# Antibody variants against a Bacillaceae replicative DNA helicase

The target was a replicative DNA helicase from Bacillaceae.

Target sequence: MNLAEKSFLGSLIKADYLLKDTVIQPEQLESTRHQKLMRRMVELKRAGKNIDLISLTTLPDLESFGGMSYLAELLSYADLEKFDGTEKLILELWKEREKRNILTRAAMNDWEIVKVIAELDKTNQSKNEAV

Starting antibody Fv, numbered sequentially along each chain: VH: QVQLVQSGAEVKKPGASVKVSCKAFGYTLIDYYIHWVRQAPGQGLEWVGWIYPYSGNTNYAQKFQGRVTMTRDTSISTAYMELSRLRSDDTAVYYCARGELLLDHLDIWGQGTMVTVSS VL: DIQMTQSPSSVSASVGDRVTIACRASESIGNSLNWYQQRPGKAPQLLIYAASTLQSGVPSRFSGSGSGTDFTLTINSLQPEDFATYYCQQEYKPPLTFGGGTKLEIK

Computed backbone of the complex, before any changes:
């Protein structure tokens, strides 16, 4: 259950100005469906369009996001008062996934310990961490 | 480690086309915009346009509309800029540069590709 | 299109000097202004974004200020490696536009 990502995306649909303010990038979401949805929101915003149910339901790949019913579900999780805390949780979960990925790759490729430390340090120095 | 590596210098005649490549290393191409910026010898910087490699969506400066095509191949982490109907005032160094999804400061630049158009 | 005007077009200064470079936008751009350094024969490098935020790895002797239409880049205690051309760039709206550049000569 990825409630943090549902609340995050629902909040973006409810208040689309948050997209320009957020420190979360699409690749930091765990769900591939959620990554696709957020990337479409970026494209709508760049095209000068609002992000809302109307604009999202006109997308040709709507069914890849779970259709209208899933967008409505995301909106039901919107919580603008907890938005900053939701972002922090998503970022921390992403850092944990990246660290696990780094350790798996290190084991598979017999990395030297210095390289492992360097790669882990990059995860801690994410451009989004300053929030 | 994070870098953009461009294809080599090109010499072209007026009326020809050129296609410059820009390969991304150390990050995932679809997570950022790729901008193209040119600089004529001894001159300043001129924005050509951007591409969003995730979708292929582009935005070109009006000056280049109809002559420039930006594309990408995500399977090899590479963006391209093709400029057609070249003329002598297209002689410049062409840079690719990385921008964020909604912010257009260009934090990583390729080394540049010199394109010379002469008869 | 938003025109960016830099001044001066060139400046000569000595090591240790304080140098200020100005950039003016033809309309208000809020804080949507970036500064780049270009050393001879090299690609530009981002110094400052959002008018005043230093890019990671940029020495603290560089600072930016301003908002709206008038912006400055300041280099405190000029070093030999600061010999370069400096560009401002607006990101308020496409097309993205650069200032004409300010060439800083050490002398």
């Amino acid at each position: 259950m990825n409630l943090a990502e549902k609340s995050f995306l629902g909040s973006l649909i409810k208040a689309d100005y948050l997209l320009k303010d957020t420190v979360i990038q699409p690749e930091q979401l765990e769900s591939t469906r959620h990554q696709k949805l957020m990337r479409r929101m970026v494209e709508l915003k760049r095209a000068g369009k609002n992000i809302d149910l109307i604009s999202l339901t006109t997308l040709p790949d709507l069914e890849s996001f779970g259709g209208m019913s899933y967008l409505a579900e995301l909106l039901s999780y919107a919580d603008l008062e907890k938005f900053d805390g939701t972002e922090k949780l998503i970022l921390e979960l992403w850092k944990e996934r990246e660290k696990r990925n780094i350790l798996t790759r290190a084991a598979m490729n017999d990395w030297e310990i210095v390289k492992v430390i360097a790669e882990l340090d990059k995860t801690n120095q994410s451009k989004n961490e300053a929030v | 480690q994070v870098q953009l590596v461009q294809s080599g210098a090109e010499v072209k005649k007026p009326g020809a086309s050129v296609k410059v490549s820009c390969k991304a290393f150390g990050y995932t191409l679809i997570d950022y915009y790729i901008h193209w910026v040119r600089q004529a010898p001894g001159q300043g910087l001129e924005w050509v346009g951007w591409i969003y490699p995730y979708s292929g969506n582009t935005n070109y400066a009006q000056k280049f509309q109809g002559r420039v095509t930006m594309t990408r191949d995500t399977s090899i982490s590479t963006a391209y800029m093709e400029l057609s109907r070249l003329r002598s005032d297209d002689t410049a160094v062409y840079y690719c540069a990385r921008g964020e999804l909604l912010l257009d400061h260009l934090d990583i630049w390729g080394q540049g590709t010199m394109v010379t158009v002469s008869s | 299109d938003i025109q960016m005007t830099q001044s001066p077009s060139s400046v000569s200064a000595s090591v240790g000097d304080r140098v200020t470079i100005a950039c003016r936008a033809s309309e208000s751009i809020g804080n949507s202004l970036n500064w780049y350094q270009q050393r001879p024969g090299k690609a530009p490098q981002l110094l400052i974004y959002a008018a005043s935020t230093l890019q990671s790895g940029v020495p603290s002797r560089f600072s930016g200020s301003g908002s709206g239409t008038d912006f400055t880049l300041t280099i405190n205690s000029l070093q030999p490696e600061d010999f370069a051309t400096y560009y401002c760039q607006q990101e308020y709206k496409p097309p993205l536009t650069f200032g004409g550049g300010t060439k800083l000569e050490i002398k």

All structures and all effects of sequence changes were computed predictions, not measurements.

## Mutant 1

Heavy-chain tyrosine 54 was changed to glycine and leucine 101 to valine. Tyr54 had rested against target Arg39, while Leu101 lay on target Pro26 and Val42 and hydrogen-bonded through its backbone to Arg46. Predicted binding was far weaker. The antibody could not be placed reliably. Both replacements probably removed useful packing, but their effects could not be separated.

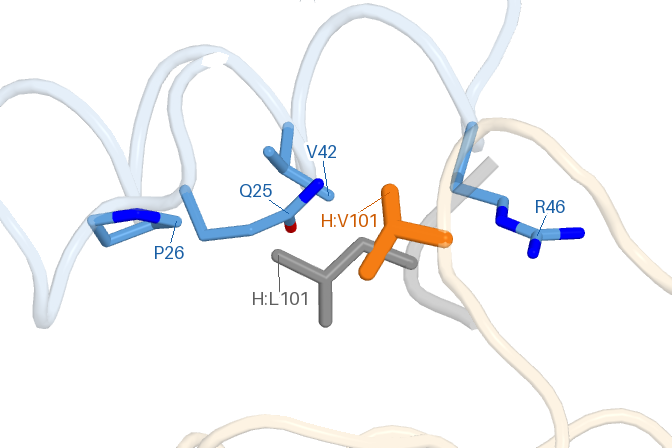
Heavy-chain leucine 101 to valine, overlaid on the parent pose near target Pro26, Val42 and Arg46, with the old side chain gray, the new orange and target residues blue. Here and below, any dashes link polar atoms that lie close in one sampled model; the description keeps to bonds found in a majority of the models.

## Mutant 2

Heavy-chain isoleucine 30 went to threonine, aspartate 31 to serine and serine 55 to threonine. Ile30 had grazed target Arg39, Asp31 had formed a salt bridge with it beside target Glu27, and Ser55 had hydrogen-bonded to target Glu43. The mutant ranked far worse, with no dependable structure to show which replacement was responsible.

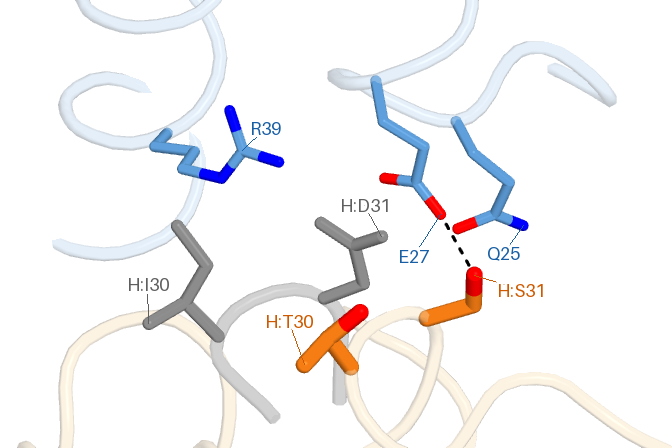
Heavy-chain aspartate 31 to serine and isoleucine 30 to threonine, with target Gln25, Glu27 and Arg39.

## Mutant 3

The only replacement was heavy-chain glutamate 100 to proline, in CDR-H3. Glu100 had made a salt bridge to target Lys127 and a backbone hydrogen bond to target Arg46. Computed binding went down sharply, and the pose became uncertain. Proline removes the charge and restricts the backbone, either of which may have been costly in this particular sequence.

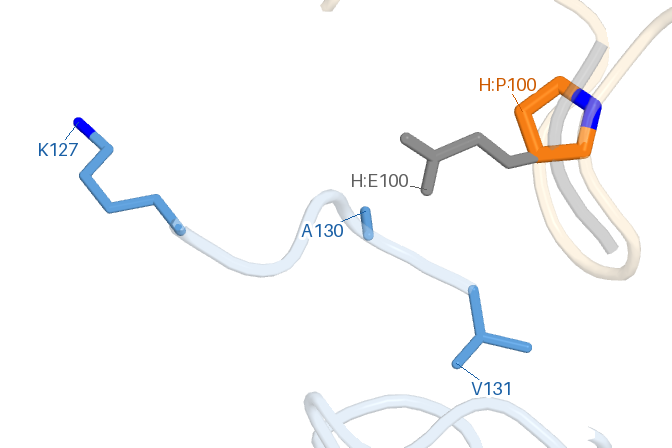
Heavy-chain glutamate 100 to proline, with target Lys127, Ala130 and Val131.

## Mutant 4

Heavy-chain aspartate 31 to asparagine was paired with light-chain glycine 30 to serine. Asp31 had bridged to target Arg39 while pressed against the like-charged Glu27; Gly30 had no steady target contact. The predicted effect was positive, and this became the parent sequence.

Asn31 still lay against target Glu27 and now hydrogen-bonded to Arg39, whereas light-chain Ser30 found no lasting partner. The neutral amide plausibly relieved repulsion while keeping a polar link, though it was not tested alone here.

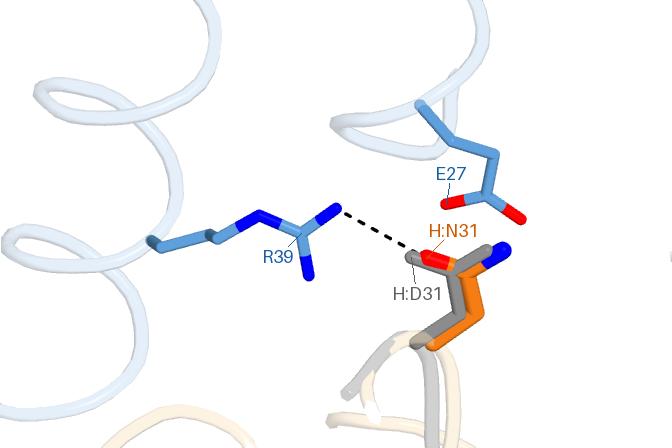
Heavy-chain aspartate 31 to asparagine, with target Glu27 and Arg39.

## Mutant 5

This mutant took heavy-chain isoleucine 30 to tryptophan, serine 55 to histidine and asparagine 57 to tyrosine. In the parent, the Ile30 backbone hydrogen-bonded to target Arg39, and Ser55 to target Glu43, which Asn57 only brushed. The modelled interaction got much weaker. No trustworthy pose emerged, so crowding by the larger rings remained a guess.

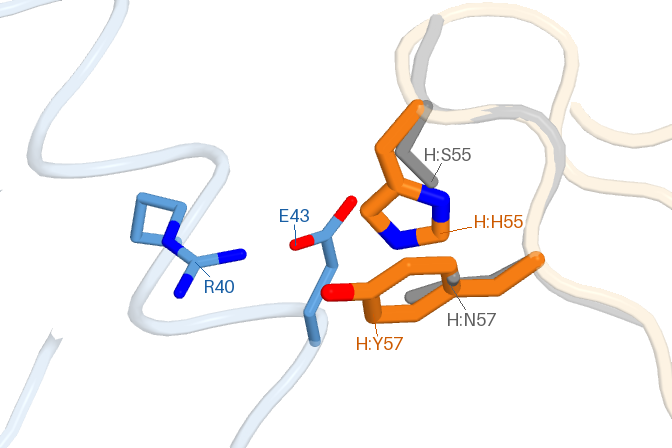
Heavy-chain serine 55 to histidine and asparagine 57 to tyrosine, overlaid on the parent pose near target Arg40 and Glu43.

## Mutant 6

Heavy-chain tyrosine 52 was changed to phenylalanine, glutamate 100 to arginine and leucine 103 to threonine. Tyr52 had leaned on target Glu43, while the Glu100 backbone bonded to target Arg46 and Leu103 skimmed it. The combination ranked worse than the parent sequence.

Phe52 touched target Arg39 and Glu43, and Arg100 kept the backbone bond and added a salt bridge to target Glu129. Thr103 grazed target Arg46 and Val131, and heavy-chain Leu101 and Leu102 also reached Val131. These added contacts did not explain the decline.

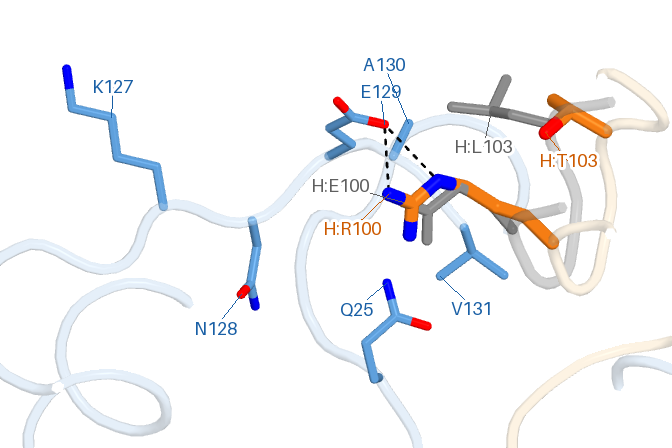
Heavy-chain glutamate 100 to arginine and leucine 103 to threonine, with target Lys127, Glu129 and Val131.

## Mutant 7

Heavy-chain aspartate 104, which formed a salt bridge with target Arg46, was changed to tyrosine. The predicted effect was strongly negative, and the complex lost its well-defined pose. A bulky neutral ring probably could not stand in for the carboxylate that balanced this closely surrounded arginine.

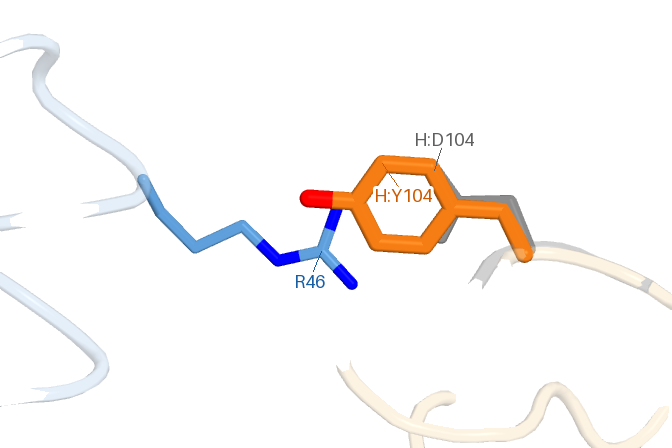
Heavy-chain aspartate 104 to tyrosine, overlaid on the parent pose beside target Arg46.

## Mutant 8

The heavy-chain replacements were asparagine 31 to lysine, tyrosine 32 to glutamate and leucine 103 to tyrosine. Asn31 had contacted target Glu27 and Arg39, Tyr32 had hydrogen-bonded to target Lys127, and Leu103 had just reached target Arg46. Computed binding fell steeply. Lys31 might have been repelled by target Arg39, but without a reliable pose no single cause could be assigned.

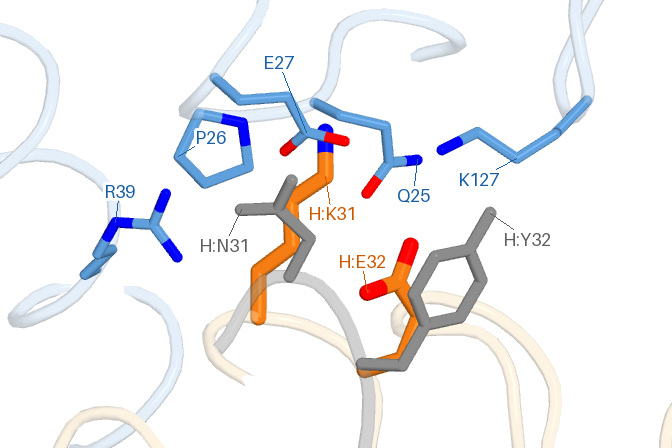
Heavy-chain asparagine 31 to lysine and tyrosine 32 to glutamate, overlaid on the parent pose near target Glu27, Arg39 and Lys127.

## Mutant 9

Heavy-chain leucine 103, in only glancing contact with target Arg46, was changed to phenylalanine. Predicted binding was stronger, and the replacement joined the parent sequence. Phe103 settled against target Lys20, suggesting that the ring offered a useful surface to the lysine's long hydrocarbon stem.

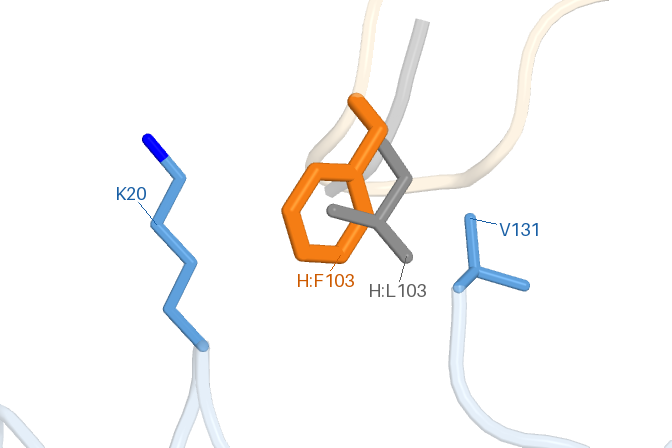
Heavy-chain leucine 103 to phenylalanine, with target Lys20 and Val131.

## Mutant 10

Heavy-chain asparagine 31 to aspartate and glutamate 100 to proline came with light-chain serine 32 to glutamate. Asn31 had hydrogen-bonded to target Glu27 and Arg39, and the Glu100 backbone to target Arg46; Ser32 had no consistent partner. The modelled interaction got weaker.

Asp31 regained its salt bridge to target Arg39, again close to Glu27. Pro100 kept the backbone bond, heavy-chain Leu101 and Leu102 gained contact with target Val131, and light-chain Glu32 stayed unengaged. Repulsion at position 31 may have outweighed any gains.

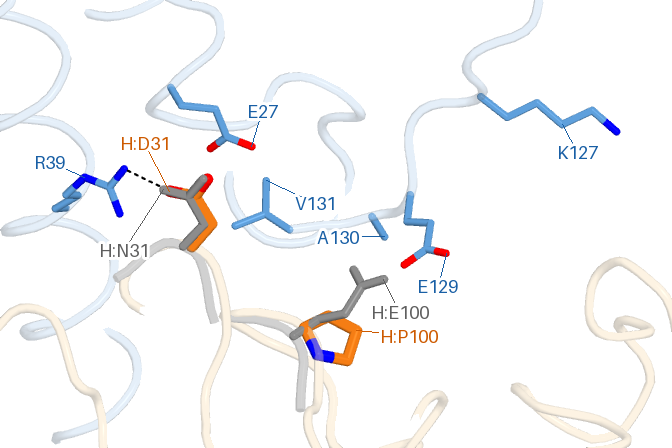
Heavy-chain asparagine 31 to aspartate and glutamate 100 to proline, with target Glu27, Arg39, Lys127 and Val131.

## Mutant 11

Heavy-chain asparagine 31, hydrogen-bonded to target Glu27 and Arg39, was changed to aspartate on its own. Computed binding went down. Asp31 paired with target Arg39 but put a negative charge beside Glu27. This isolated the preference for asparagine, probably because an amide can both donate to the glutamate and accept from the arginine.

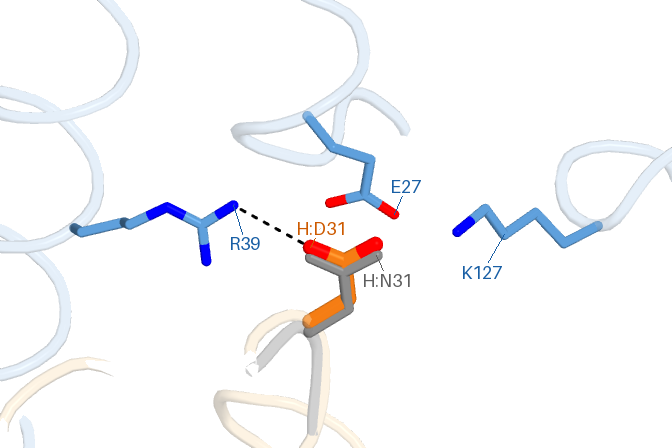
Heavy-chain asparagine 31 to aspartate, with target Glu27, Arg39 and Lys127.

## Mutant 12

Heavy-chain glutamate 100 went to tyrosine and leucine 102 to tryptophan. The Glu100 backbone had bonded to target Arg46, and Leu102 had nestled among target Leu19, Lys20, Val42, Lys45 and Arg46. This pair ranked far worse and gave no convincing pose. Tryptophan may have overfilled the leucine's pocket, although Tyr100 could also have contributed.

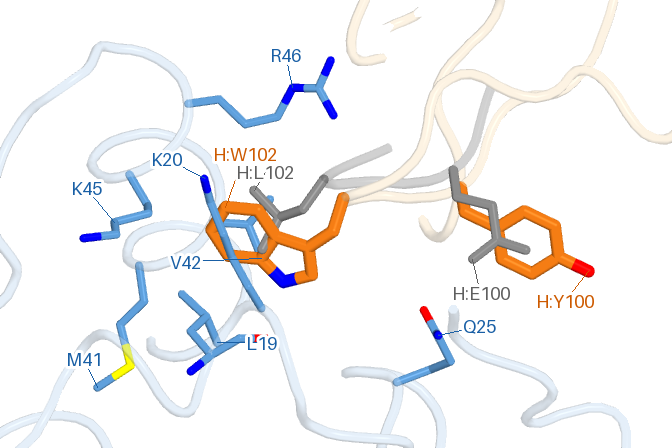
Heavy-chain leucine 102 to tryptophan and glutamate 100 to tyrosine, with target Leu19, Lys20, Val42, Lys45 and Arg46.

## Mutant 13

Heavy-chain leucine 102 to phenylalanine altered only the residue in that pocket, between the helices bearing target Leu19 and Val42. Predicted binding was much weaker, and the antibody's placement became doubtful. Since phenylalanine is also hydrophobic, the pocket seemed to select for leucine's size and branched shape.

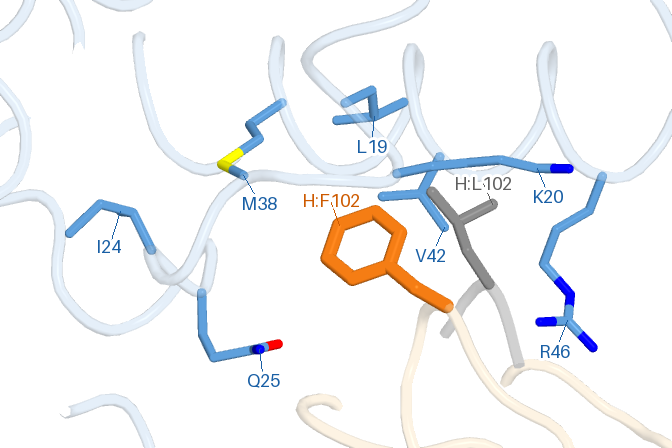
Heavy-chain leucine 102 to phenylalanine, with target Leu19, Lys20, Val42 and Arg46.

## Mutant 14

Heavy-chain leucine 101 was changed to valine and leucine 102 to lysine. The first had covered target Pro26 and Val42, and the second had filled the neighbouring pocket. The predicted effect was negative and large.

Val101 retained the old contacts. Lys102 still touched target Leu19 and bonded to the Thr22 backbone, but left Lys20, Val42, Lys45 and Arg46. Heavy-chain Glu100 lost its bond to target Arg46 and Phe103 its contact with target Lys20, while Tyr52 gained packing against target Arg39. A charge in the pocket was the likelier culprit, though it was not isolated.

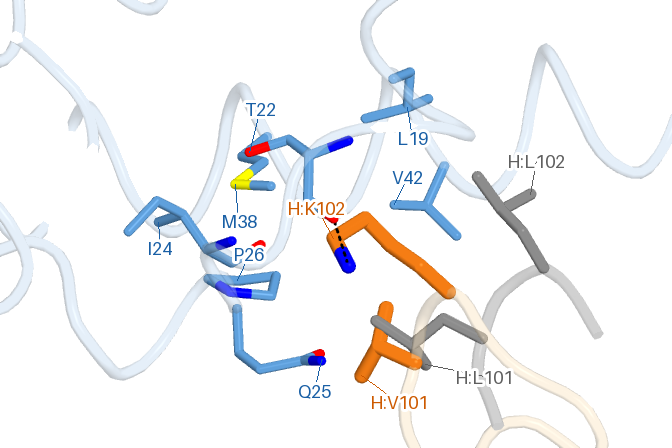
Heavy-chain leucine 102 to lysine and leucine 101 to valine, with target Leu19, Thr22, Pro26 and Val42.

## Mutant 15

Heavy-chain tryptophan 50, lying against target Arg46, was changed to phenylalanine. The mutant ranked worse. Phe50 still met the arginine, but heavy-chain Phe103 came away from target Lys20. The broader indole perhaps supported both the arginine and the seating of CDR-H3.

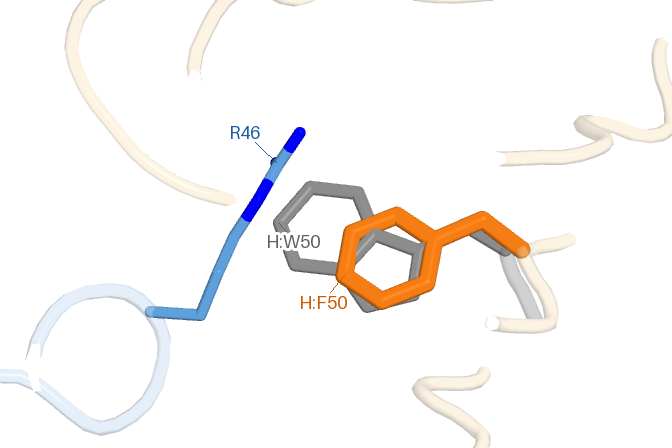
Heavy-chain tryptophan 50 to phenylalanine, with target Arg46.

## Mutant 16

Heavy-chain glutamate 100 to proline and phenylalanine 103 to histidine were combined with light-chain serine 32 to glutamate. The Glu100 backbone had bonded to target Arg46, Phe103 had rested on target Lys20, and Ser32 had lacked a stable contact. The modelled interaction got stronger, and all three replacements were kept.

Pro100 preserved the backbone bond. His103 touched target Lys20 and Ala130, hydrogen-bonded to the Lys20 backbone, and used its own backbone to bond to target Arg46. Light-chain Glu32 formed a salt bridge with target Lys20. Heavy-chain Leu101 and Leu102 reached target Val131, with Leu102 adding a bond between backbones, while heavy-chain Tyr52 and Asn57 lost hydrogen bonds to target Arg39 and Glu43, respectively.

The polar network around Lys20 may explain the gain, but no replacement could take sole credit. Pro100 and Glu32 had both appeared in lower-ranked mutants, so their value probably depended on the surrounding sequence.

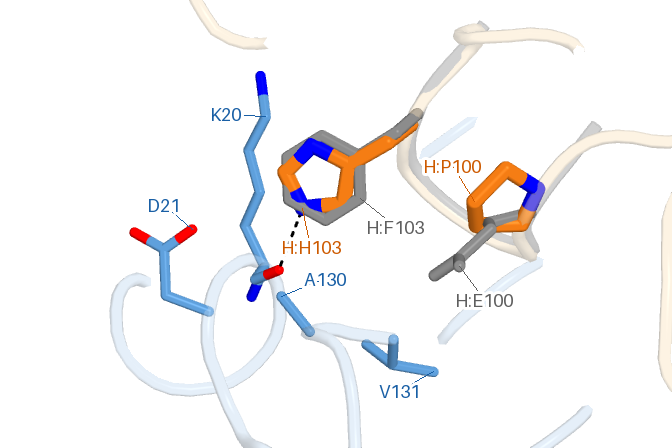
Heavy-chain phenylalanine 103 to histidine and glutamate 100 to proline, with target Lys20, Asp21, Ala130 and Val131.

## What the predictions favored

Mutant 16 was the best overall, ranking far better than the start, with a confidently predicted interface. It carried heavy-chain Asn31, Pro100 and His103, and light-chain Ser30 and Glu32.

Final sequence: VH: QVQLVQSGAEVKKPGASVKVSCKAFGYTLINYYIHWVRQAPGQGLEWVGWIYPYSGNTNYAQKFQGRVTMTRDTSISTAYMELSRLRSDDTAVYYCARGPLLHDHLDIWGQGTMVTVSS VL: DIQMTQSPSSVSASVGDRVTIACRASESISNELNWYQQRPGKAPQLLIYAASTLQSGVPSRFSGSGSGTDFTLTINSLQPEDFATYYCQQEYKPPLTFGGGTKLEIK

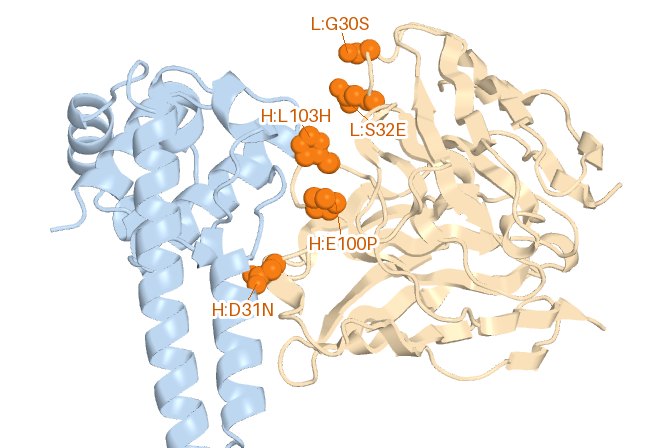
The whole final complex, with the target pale blue, the antibody pale orange and side chains that differ from the start as orange spheres.

The predictions favored an interface carried by the heavy chain. Leu102 filled the pocket between the target's helices, and Leu101 covered target Pro26 and Val42. Target Arg46 was best served by a negative charge at heavy-chain 104 and a broad aromatic at 50, alongside Tyr33 and the CDR-H3 backbone. Heavy-chain Tyr52, Tyr54 and Ser55 held target Arg39 and Glu43, although none was varied alone.

Elsewhere, the predictions preferred a neutral amide at heavy-chain 31, between target Glu27 and Arg39. Near target Lys20 they favored phenylalanine at heavy-chain 103 or, better, histidine together with heavy-chain Pro100 and light-chain Glu32. The changes to avoid were an aromatic or lysine at heavy-chain 102, aspartate at 31, a smaller ring at 50, tyrosine in place of the acid at 104, and proline at 100 without the accompanying replacements.